A binder at this site had to cover exposed hydrophobic side chains on a set of β-strands while accommodating the charged residues around them. Burying the former generally pays, but taking water away from a charge is costly unless it finds a partner. The target was glycinamide ribonucleotide synthetase from Candidatus Portnoybacteria, possibly just one domain of it, and the binder was a 113-residue nanobody. All structures and effects on binding were computed, and none was tested experimentally.

Target sequence: MALEGKLDIAQIEWDERPALSVVMASDGYPGSYIKGFPISGINDAEKIGAFIFHAGTKKDEKGNTITDGGRVLGITALGNYLKEAREIAYTAVKKISWKGCFHRTDIGLEE

Starting nanobody: DVQLVESGGGLVQPGGSLRLSCAASESIASILALAWYRQGPGEQRELVAVILGRSRTIYADSVKGRFTISRDNAKNMVYLLMSNLRPEDTAVYYCNRGNAEPWGQGTQVTVSS

A model of the two together, with the target as the first chain:
Amino acid sequence: MALEGKLDIAQIEWDERPALSVVMASDGYPGSYIKGFPISGINDAEKIGAFIFHAGTKKDEKGNTITDGGRVLGITALGNYLKEAREIAYTAVKKISWKGCFHRTDIGLEE
Amino acid sequence: DVQLVESGGGLVQPGGSLRLSCAASESIASILALAWYRQGPGEQRELVAVILGRSRTIYADSVKGRFTISRDNAKNMVYLLMSNLRPEDTAVYYCNRGNAEPWGQGTQVTVSS
């Protein structure tokens, strides 16, 4: 990054972040993994207030969301503090499931 | 209660560019998250981009590198600059503060040769 721009961004990045992101992935990623598993709970996770970004997903012929990649979903939650954002993010993650769903459980635990 | 009104849609050729605007009825300076969603024909509405605070942005993989969300708090505006448009970007685009009622009428973007 340019020095002055990087300095401004670095100062912002020092501050407590109001958002936390969790990636939900296929079992075996980045190695071999199977695609096509139905995903449940996306709407329930959105109702909690999380932002759900699709990566490795597609729709089947009935409009249901199925897995179609290694990185499947990105879950981003906001809070006034990191602990609040973490609670919302992992609550949203717990609403979402598919066969072989994997995610890290330790994001945002530093104090 | 803030109202968000979308505009700037239209018909554009593949590879073209378009800037969508979202006008807020009151100050957005204290709103932490502002987002663009889209809904294609026969599809569910999906998140395209979100801006968190002043400048942190997150994008759907399908638009990353092609779309840019921004906000102008002084003008109470949110923008989506879309470039290198593809037919699959055809959708009604909505601005929202995080998947919350009420939704605006949206603005139609059609990418067709």

Numbering is sequential along each chain and follows no antibody scheme. In the starting model, the binder's Ala33, Leu47, Val50, Leu52 and Ile58 together covered the target's Phe51, Phe53, Thr76 and Leu78. In the nanobody framework, Gln44 hydrogen-bonded to target Lys59, and Asp61 formed a salt bridge with target Arg71. Each round made replacements in the binder, starting from the best design so far and compared against it.

## Round 1: Ala35Arg, Leu52Met and Tyr59Arg

All told, the variant with Ala35Arg, Leu52Met and Tyr59Arg was predicted to bind more weakly. Ala35 in CDR1 had grazed target Phe51, while in CDR2 Leu52 had rested on target Leu78 and Tyr59 had brushed Phe53. The variant could not be placed reliably. Two new charges near aromatic rings may have been costly, but no single replacement could be blamed.

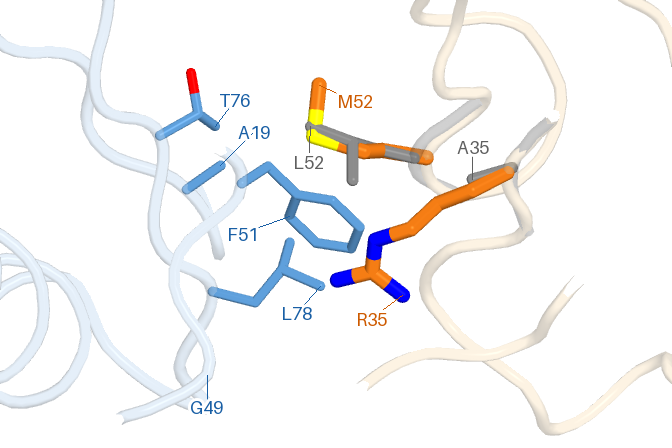
Leu52Met and Ala35Arg laid onto the earlier pose near target Phe51, Thr76 and Leu78, with old side chains gray, new ones orange and target residues blue. In every panel, a dashed line is a polar contact in that particular model; the text goes by what most predictions agree on, which may be fewer bonds.

## Round 2: Ala35Met

Ala35Met was expected to leave the binder about as able to bind as before. Methionine packed against target Phe51, which alanine had scarcely reached. The pose also shifted, bringing binder Gln44 into a hydrogen bond with target Thr65 and binder Glu46 against target His54. The added contacts brought no net advantage, and the starting design was kept.

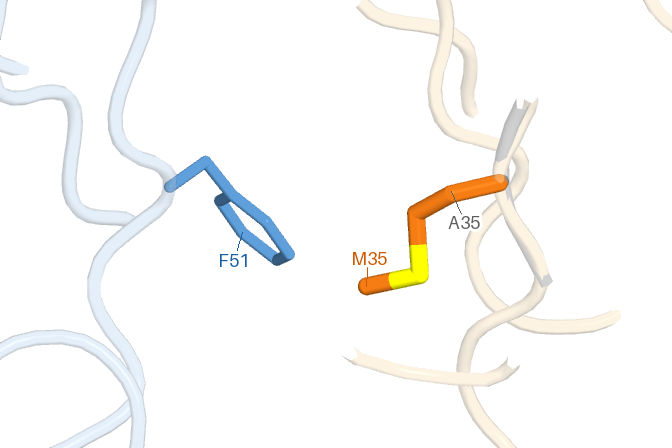
Ala35Met beside target Phe51, with the old binder laid onto the new pose.

## Round 3: Ala35Glu

With Ala35Glu introduced, the predicted verdict was severe impairment. Alanine's slight contact with target Phe51 gave way to a model with no dependable pose. Since the similarly sized methionine had been tolerated, the likely problem was burying a carboxylate beside a phenyl ring.

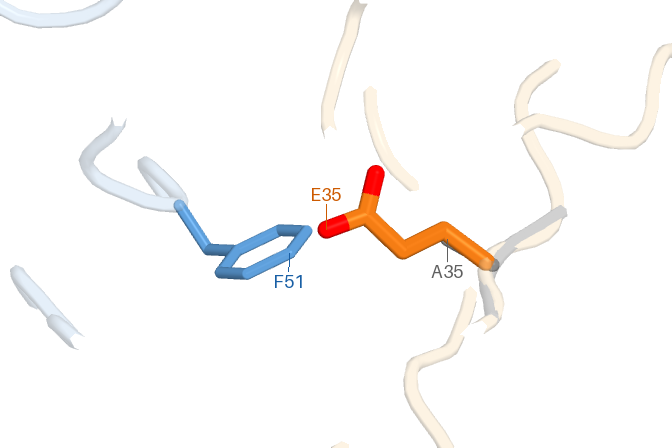
Ala35Glu laid onto the earlier pose beside target Phe51.

## Round 4: Leu34Phe

My guess from the model was that Leu34Phe weakened binding. Leu34 in CDR1 had made no lasting contact with the target, and the variant's placement was uncertain, so contacts offered no explanation. This position usually points into a nanobody's core, where a larger ring might have disturbed the neighboring binding residues.

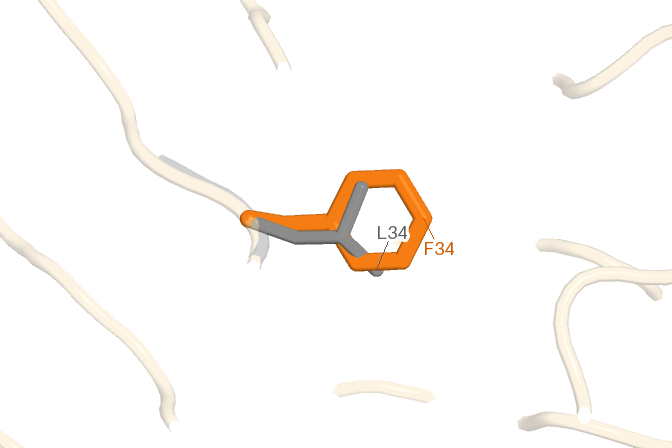
Leu34Phe laid onto the earlier pose, with no target residue near enough to draw.

## Round 5: Ile58Tyr

When Ile58Tyr was modeled, the complex was destabilized. Isoleucine in CDR2 had lain against target Phe53 and Thr76, whereas the tyrosine variant found no convincing pose. A rigid ring tipped with a hydroxyl was perhaps too bulky for that space.

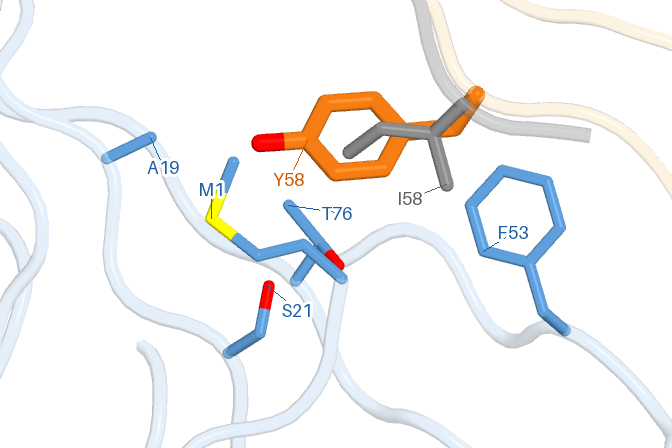
Ile58Tyr with target Ser21, Phe53 and Thr76.

## Round 6: Leu32His

The calculations for Leu32His suggested better binding. Leucine at this CDR1 position had no persistent partner, but histidine packed against target Glu16, Arg17 and Leu78. A flat, polar ring plausibly suited this boundary between charged and hydrophobic surface. The variant became the best design so far.

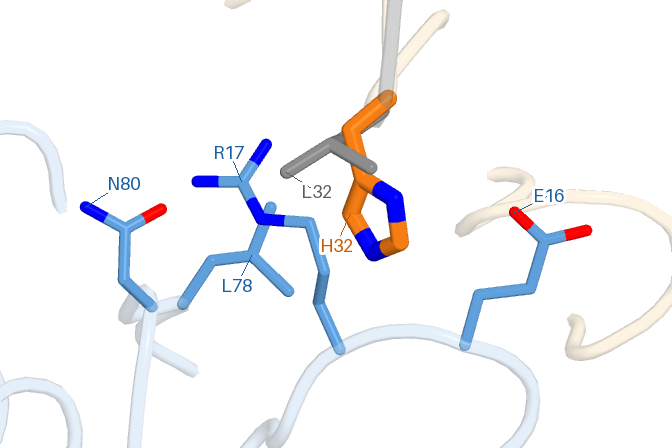
Leu32His with target Glu16, Arg17, Leu78 and Asn80.

## Round 7: Val50Leu

Overall, the Val50Leu variant was predicted to bind more strongly. Both side chains at this CDR2 position packed on target Phe51 and Phe53, so the partners were unchanged. Leucine reaches one carbon farther and probably filled the space against the two rings more snugly. It was carried forward with His32.

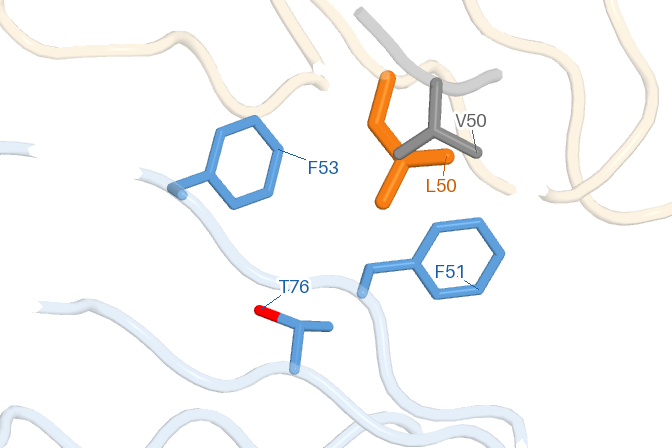
Val50Leu with target Phe51, Phe53 and Thr76.

## Round 8: Gly53Arg, Ile58Met and Ala100Val

Together, Gly53Arg, Ile58Met and Ala100Val were expected to leave the binder better able to bind. Gly53 in CDR2 had only skimmed target Asp15 and Glu16, whereas arginine formed a salt bridge with Asp15. Met58 kept isoleucine's contacts with target Phe53 and Thr76, and position 100 in CDR3 had no steady contact before or after. Binder Asp61 also gained a backbone-to-backbone hydrogen bond with target His54, while His32 lost a contact with Asp15.

The salt bridge was an attractive explanation, but the replacements were not separated. All three were carried into the new best design so far.

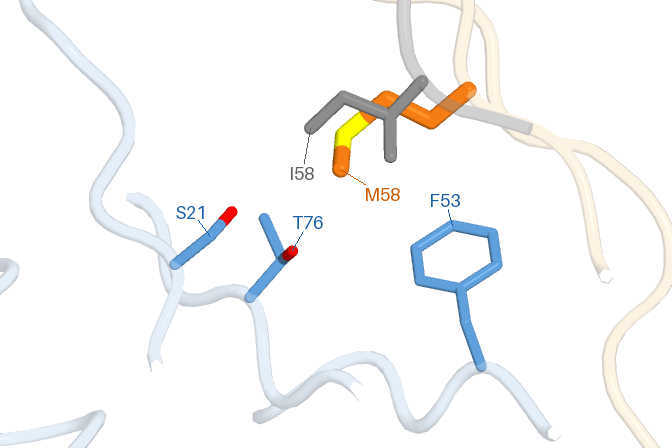
Ile58Met with target Ser21, Phe53 and Thr76.

## Round 9: Leu50Phe

For Leu50Phe, the computed verdict was impairment. Phenylalanine retained leucine's contacts with target Phe51 and Phe53 and reached Thr76 as well, so touching more of the target did not help. Taken with Val50Leu, this suggested a space of limited size, underfilled by valine and crowded by an aromatic ring.

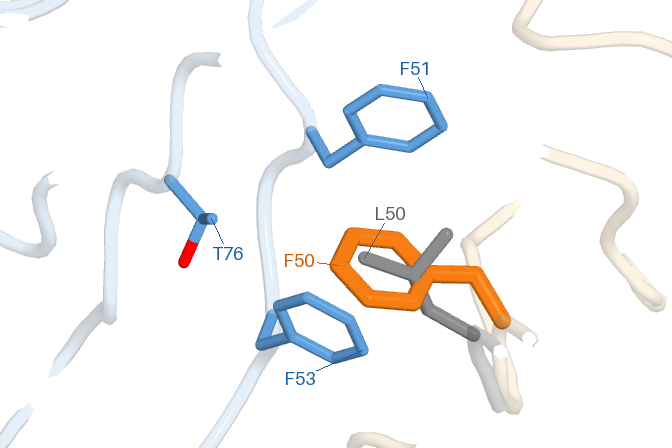
Leu50Phe with target Phe51, Phe53 and Thr76.

## Round 10: Met58Val

I expected from the model that Met58Val would weaken binding greatly. Methionine had spanned target Phe53 and Thr76, but valine touched only Phe53. Isoleucine had also reached both, so the position seemed to need enough length to bridge them without the bulk of tyrosine.

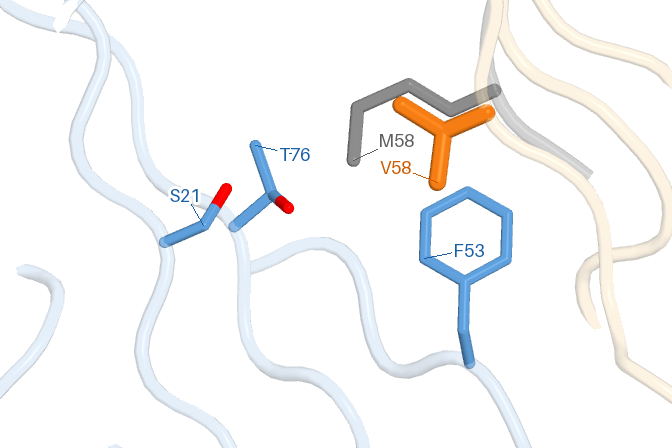
Met58Val with target Ser21, Phe53 and Thr76.

## Round 11: Arg54Tyr

In the Arg54Tyr model, the complex was essentially unaffected. Arginine at this CDR2 position had packed against target Asp15, and tyrosine kept that contact while adding Trp14. Positive charge was apparently dispensable here, or the extra packing offset its loss. Arg54 was retained.

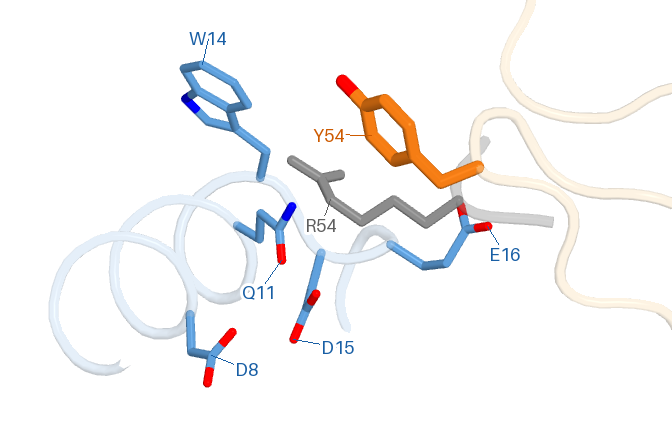
Arg54Tyr with target Trp14, Asp15 and Glu16.

## Round 12: Gly98Glu

The prediction for Gly98Glu pointed to poorer binding. Glycine in CDR3 had been at the fringe of target Phe51, and glutamate packed onto that ring. As at binder position 35, a carboxylate probably suited this hydrophobic surface poorly, although losing glycine's backbone freedom could also have mattered.

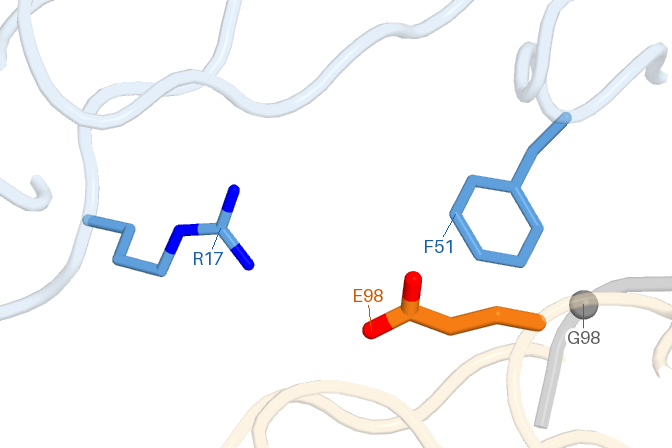
Gly98Glu with target Arg17 and Phe51.

## Round 13: Ala35Met, Leu50Ile and Asn99Lys

All told, the variant combining Ala35Met, Leu50Ile and Asn99Lys was predicted to bind far more weakly. Met35 again packed on target Phe51, and Lys99 in CDR3 turned asparagine's contact with target Glu46 into a salt bridge. However, Ile50 touched only Phe53, losing leucine's hold on Phe51. Binder Leu52 also came away from target Leu78, and the backbone bond between Asp61 and target His54 disappeared.

Ala35Met alone had been neutral in an earlier background, so I suspected the branching of Ile50, though this was not isolated. The new salt bridge did not rescue the combination.

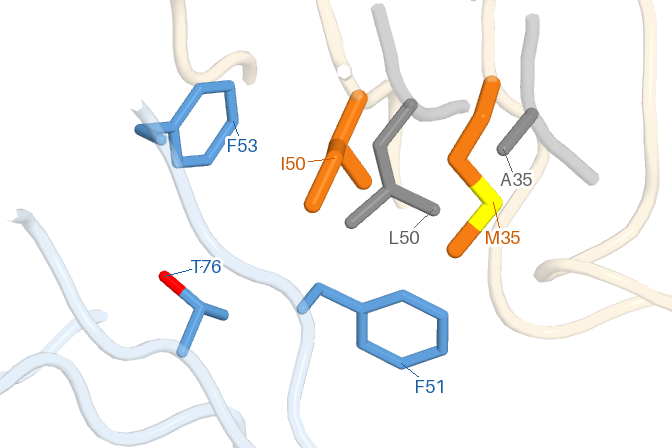
Leu50Ile and Ala35Met with target Phe51, Phe53 and Thr76.

## Round 14: Ala33Leu

Ala33Leu was predicted to leave the binder less able to bind. Alanine in CDR1 already packed on target Phe51, and leucine found no additional partner. A methyl group presumably fitted the available room, while a larger side chain may have held the surfaces apart.

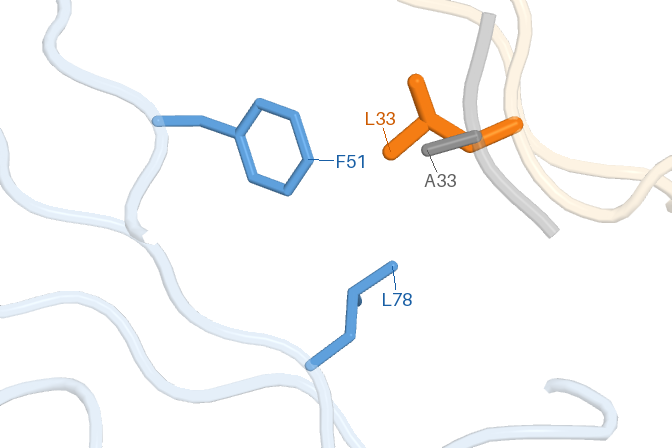
Ala33Leu with target Phe51 and Leu78.

## Round 15: Ser55Arg

With Ser55Arg, the modeled verdict was little or no change. Neither side chain at this CDR2 position made steady contact with the target, consistent with a site facing solvent. A salt bridge appeared elsewhere, between binder Glu46 and target Lys59, without evident benefit. Ser55 stayed.

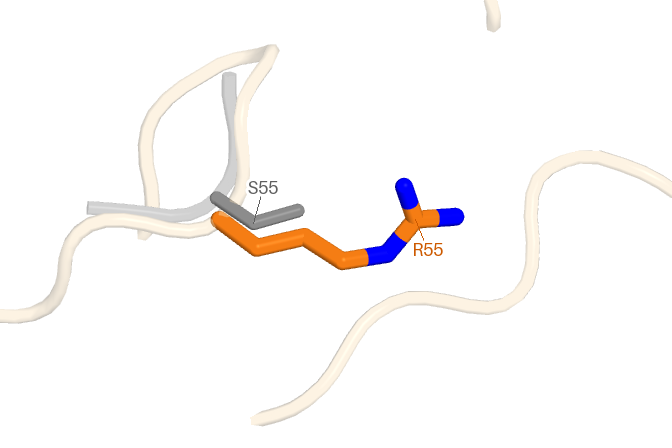
Ser55Arg, with no target residue near enough to draw.

## Round 16: Arg54Thr, Arg56Asn and Tyr59Ile

My reading of the model was that Arg54Thr, Arg56Asn and Tyr59Ile, all in CDR2, together weakened binding. Thr54 lost arginine's packing on target Asp15, Asn56 lost a slight contact with Glu16, and Ile59 merely brushed Phe53, as tyrosine had. The backbone bond from binder Asp61 to target His54 also went. Shorter side chains and less positive charge may have loosened the loop's hold on the acidic patch, but their contributions could not be separated.

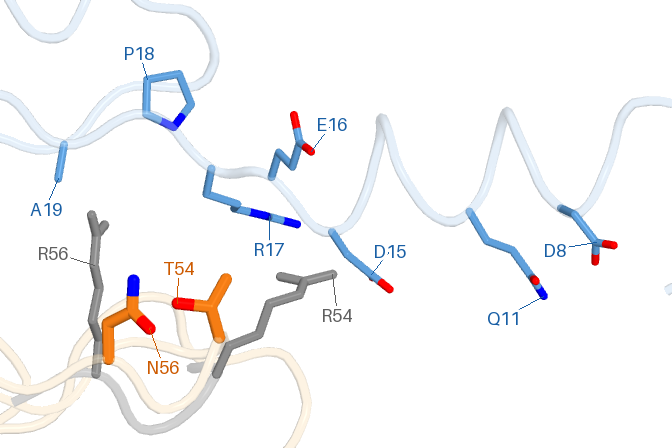
Arg54Thr and Arg56Asn with target residues including Asp15, Glu16 and Arg17.

## Round 17: Asn99Glu

When Asn99Glu was modeled, the complex was strongly destabilized. Neutral asparagine had packed against target Glu46, and glutamate in the same place brought two negative charges close together. Their repulsion probably outweighed a new backbone hydrogen bond from binder Arg54 to target Asp15.

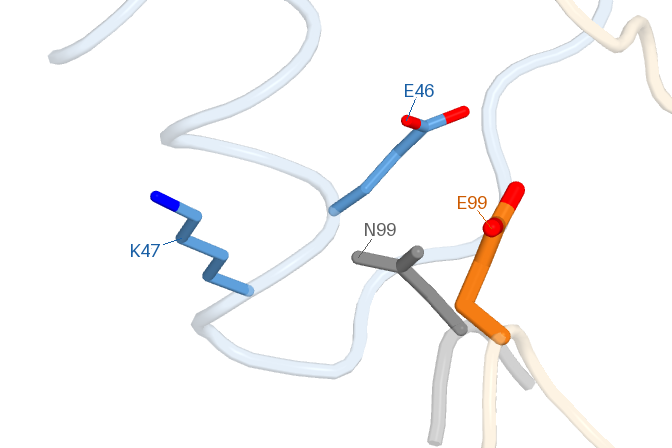
Asn99Glu with target Glu46 and Lys47.

## What the target wanted

The best design overall came from round 8 and carried Leu32His, Val50Leu, Gly53Arg, Ile58Met and Ala100Val. It was predicted to bind far better than the starting nanobody, although its modeled interface was only moderately certain.

Final nanobody: DVQLVESGGGLVQPGGSLRLSCAASESIASIHALAWYRQGPGEQRELVALILRRSRTMYADSVKGRFTISRDNAKNMVYLLMSNLRPEDTAVYYCNRGNVEPWGQGTQVTVSS

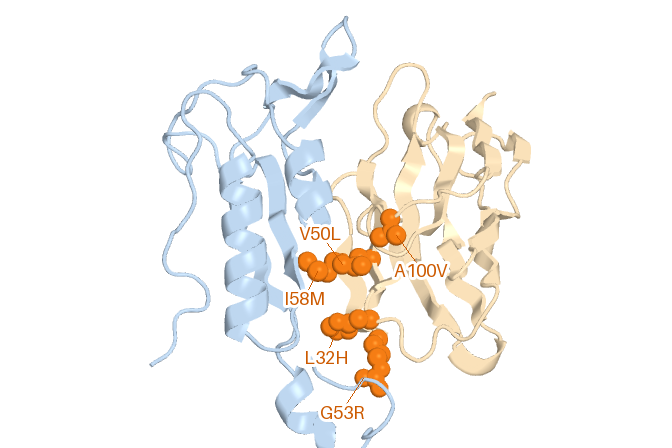
The whole final complex, with the target pale blue, the binder pale orange and side chains that differ from the start shown as orange spheres.

The predictions favored closely fitted aliphatic side chains over the target's Phe51, Phe53, Thr76 and Leu78. On the binder, that meant a small alanine at 33, leucine at 50 against both phenyl rings, and a side chain at 58 long enough to span Phe53 and Thr76, such as methionine. Leu47 and Leu52 completed the cover, though neither was varied alone.

Around that center, the models favored polar residues matched to their neighbors. The binder's Arg53 paired with target Asp15, Asp61 engaged target Arg71 and the His54 backbone, Glu43 lay against target Lys59, and neutral Asn99 sat beside target Glu46. Histidine improved on leucine at binder position 32, although it was not among the main contacts in the final model. Position 54 accepted arginine or tyrosine against Asp15.

The predictions argued against extra bulk at binder positions 33 and 34, aromatic rings at 50 and 58, and shortening 58 to valine. They also disfavored acidic side chains at 35 and 98, beside target Phe51, and at 99, beside target Glu46. Added contacts were worth having only when size and charge suited the surface they met.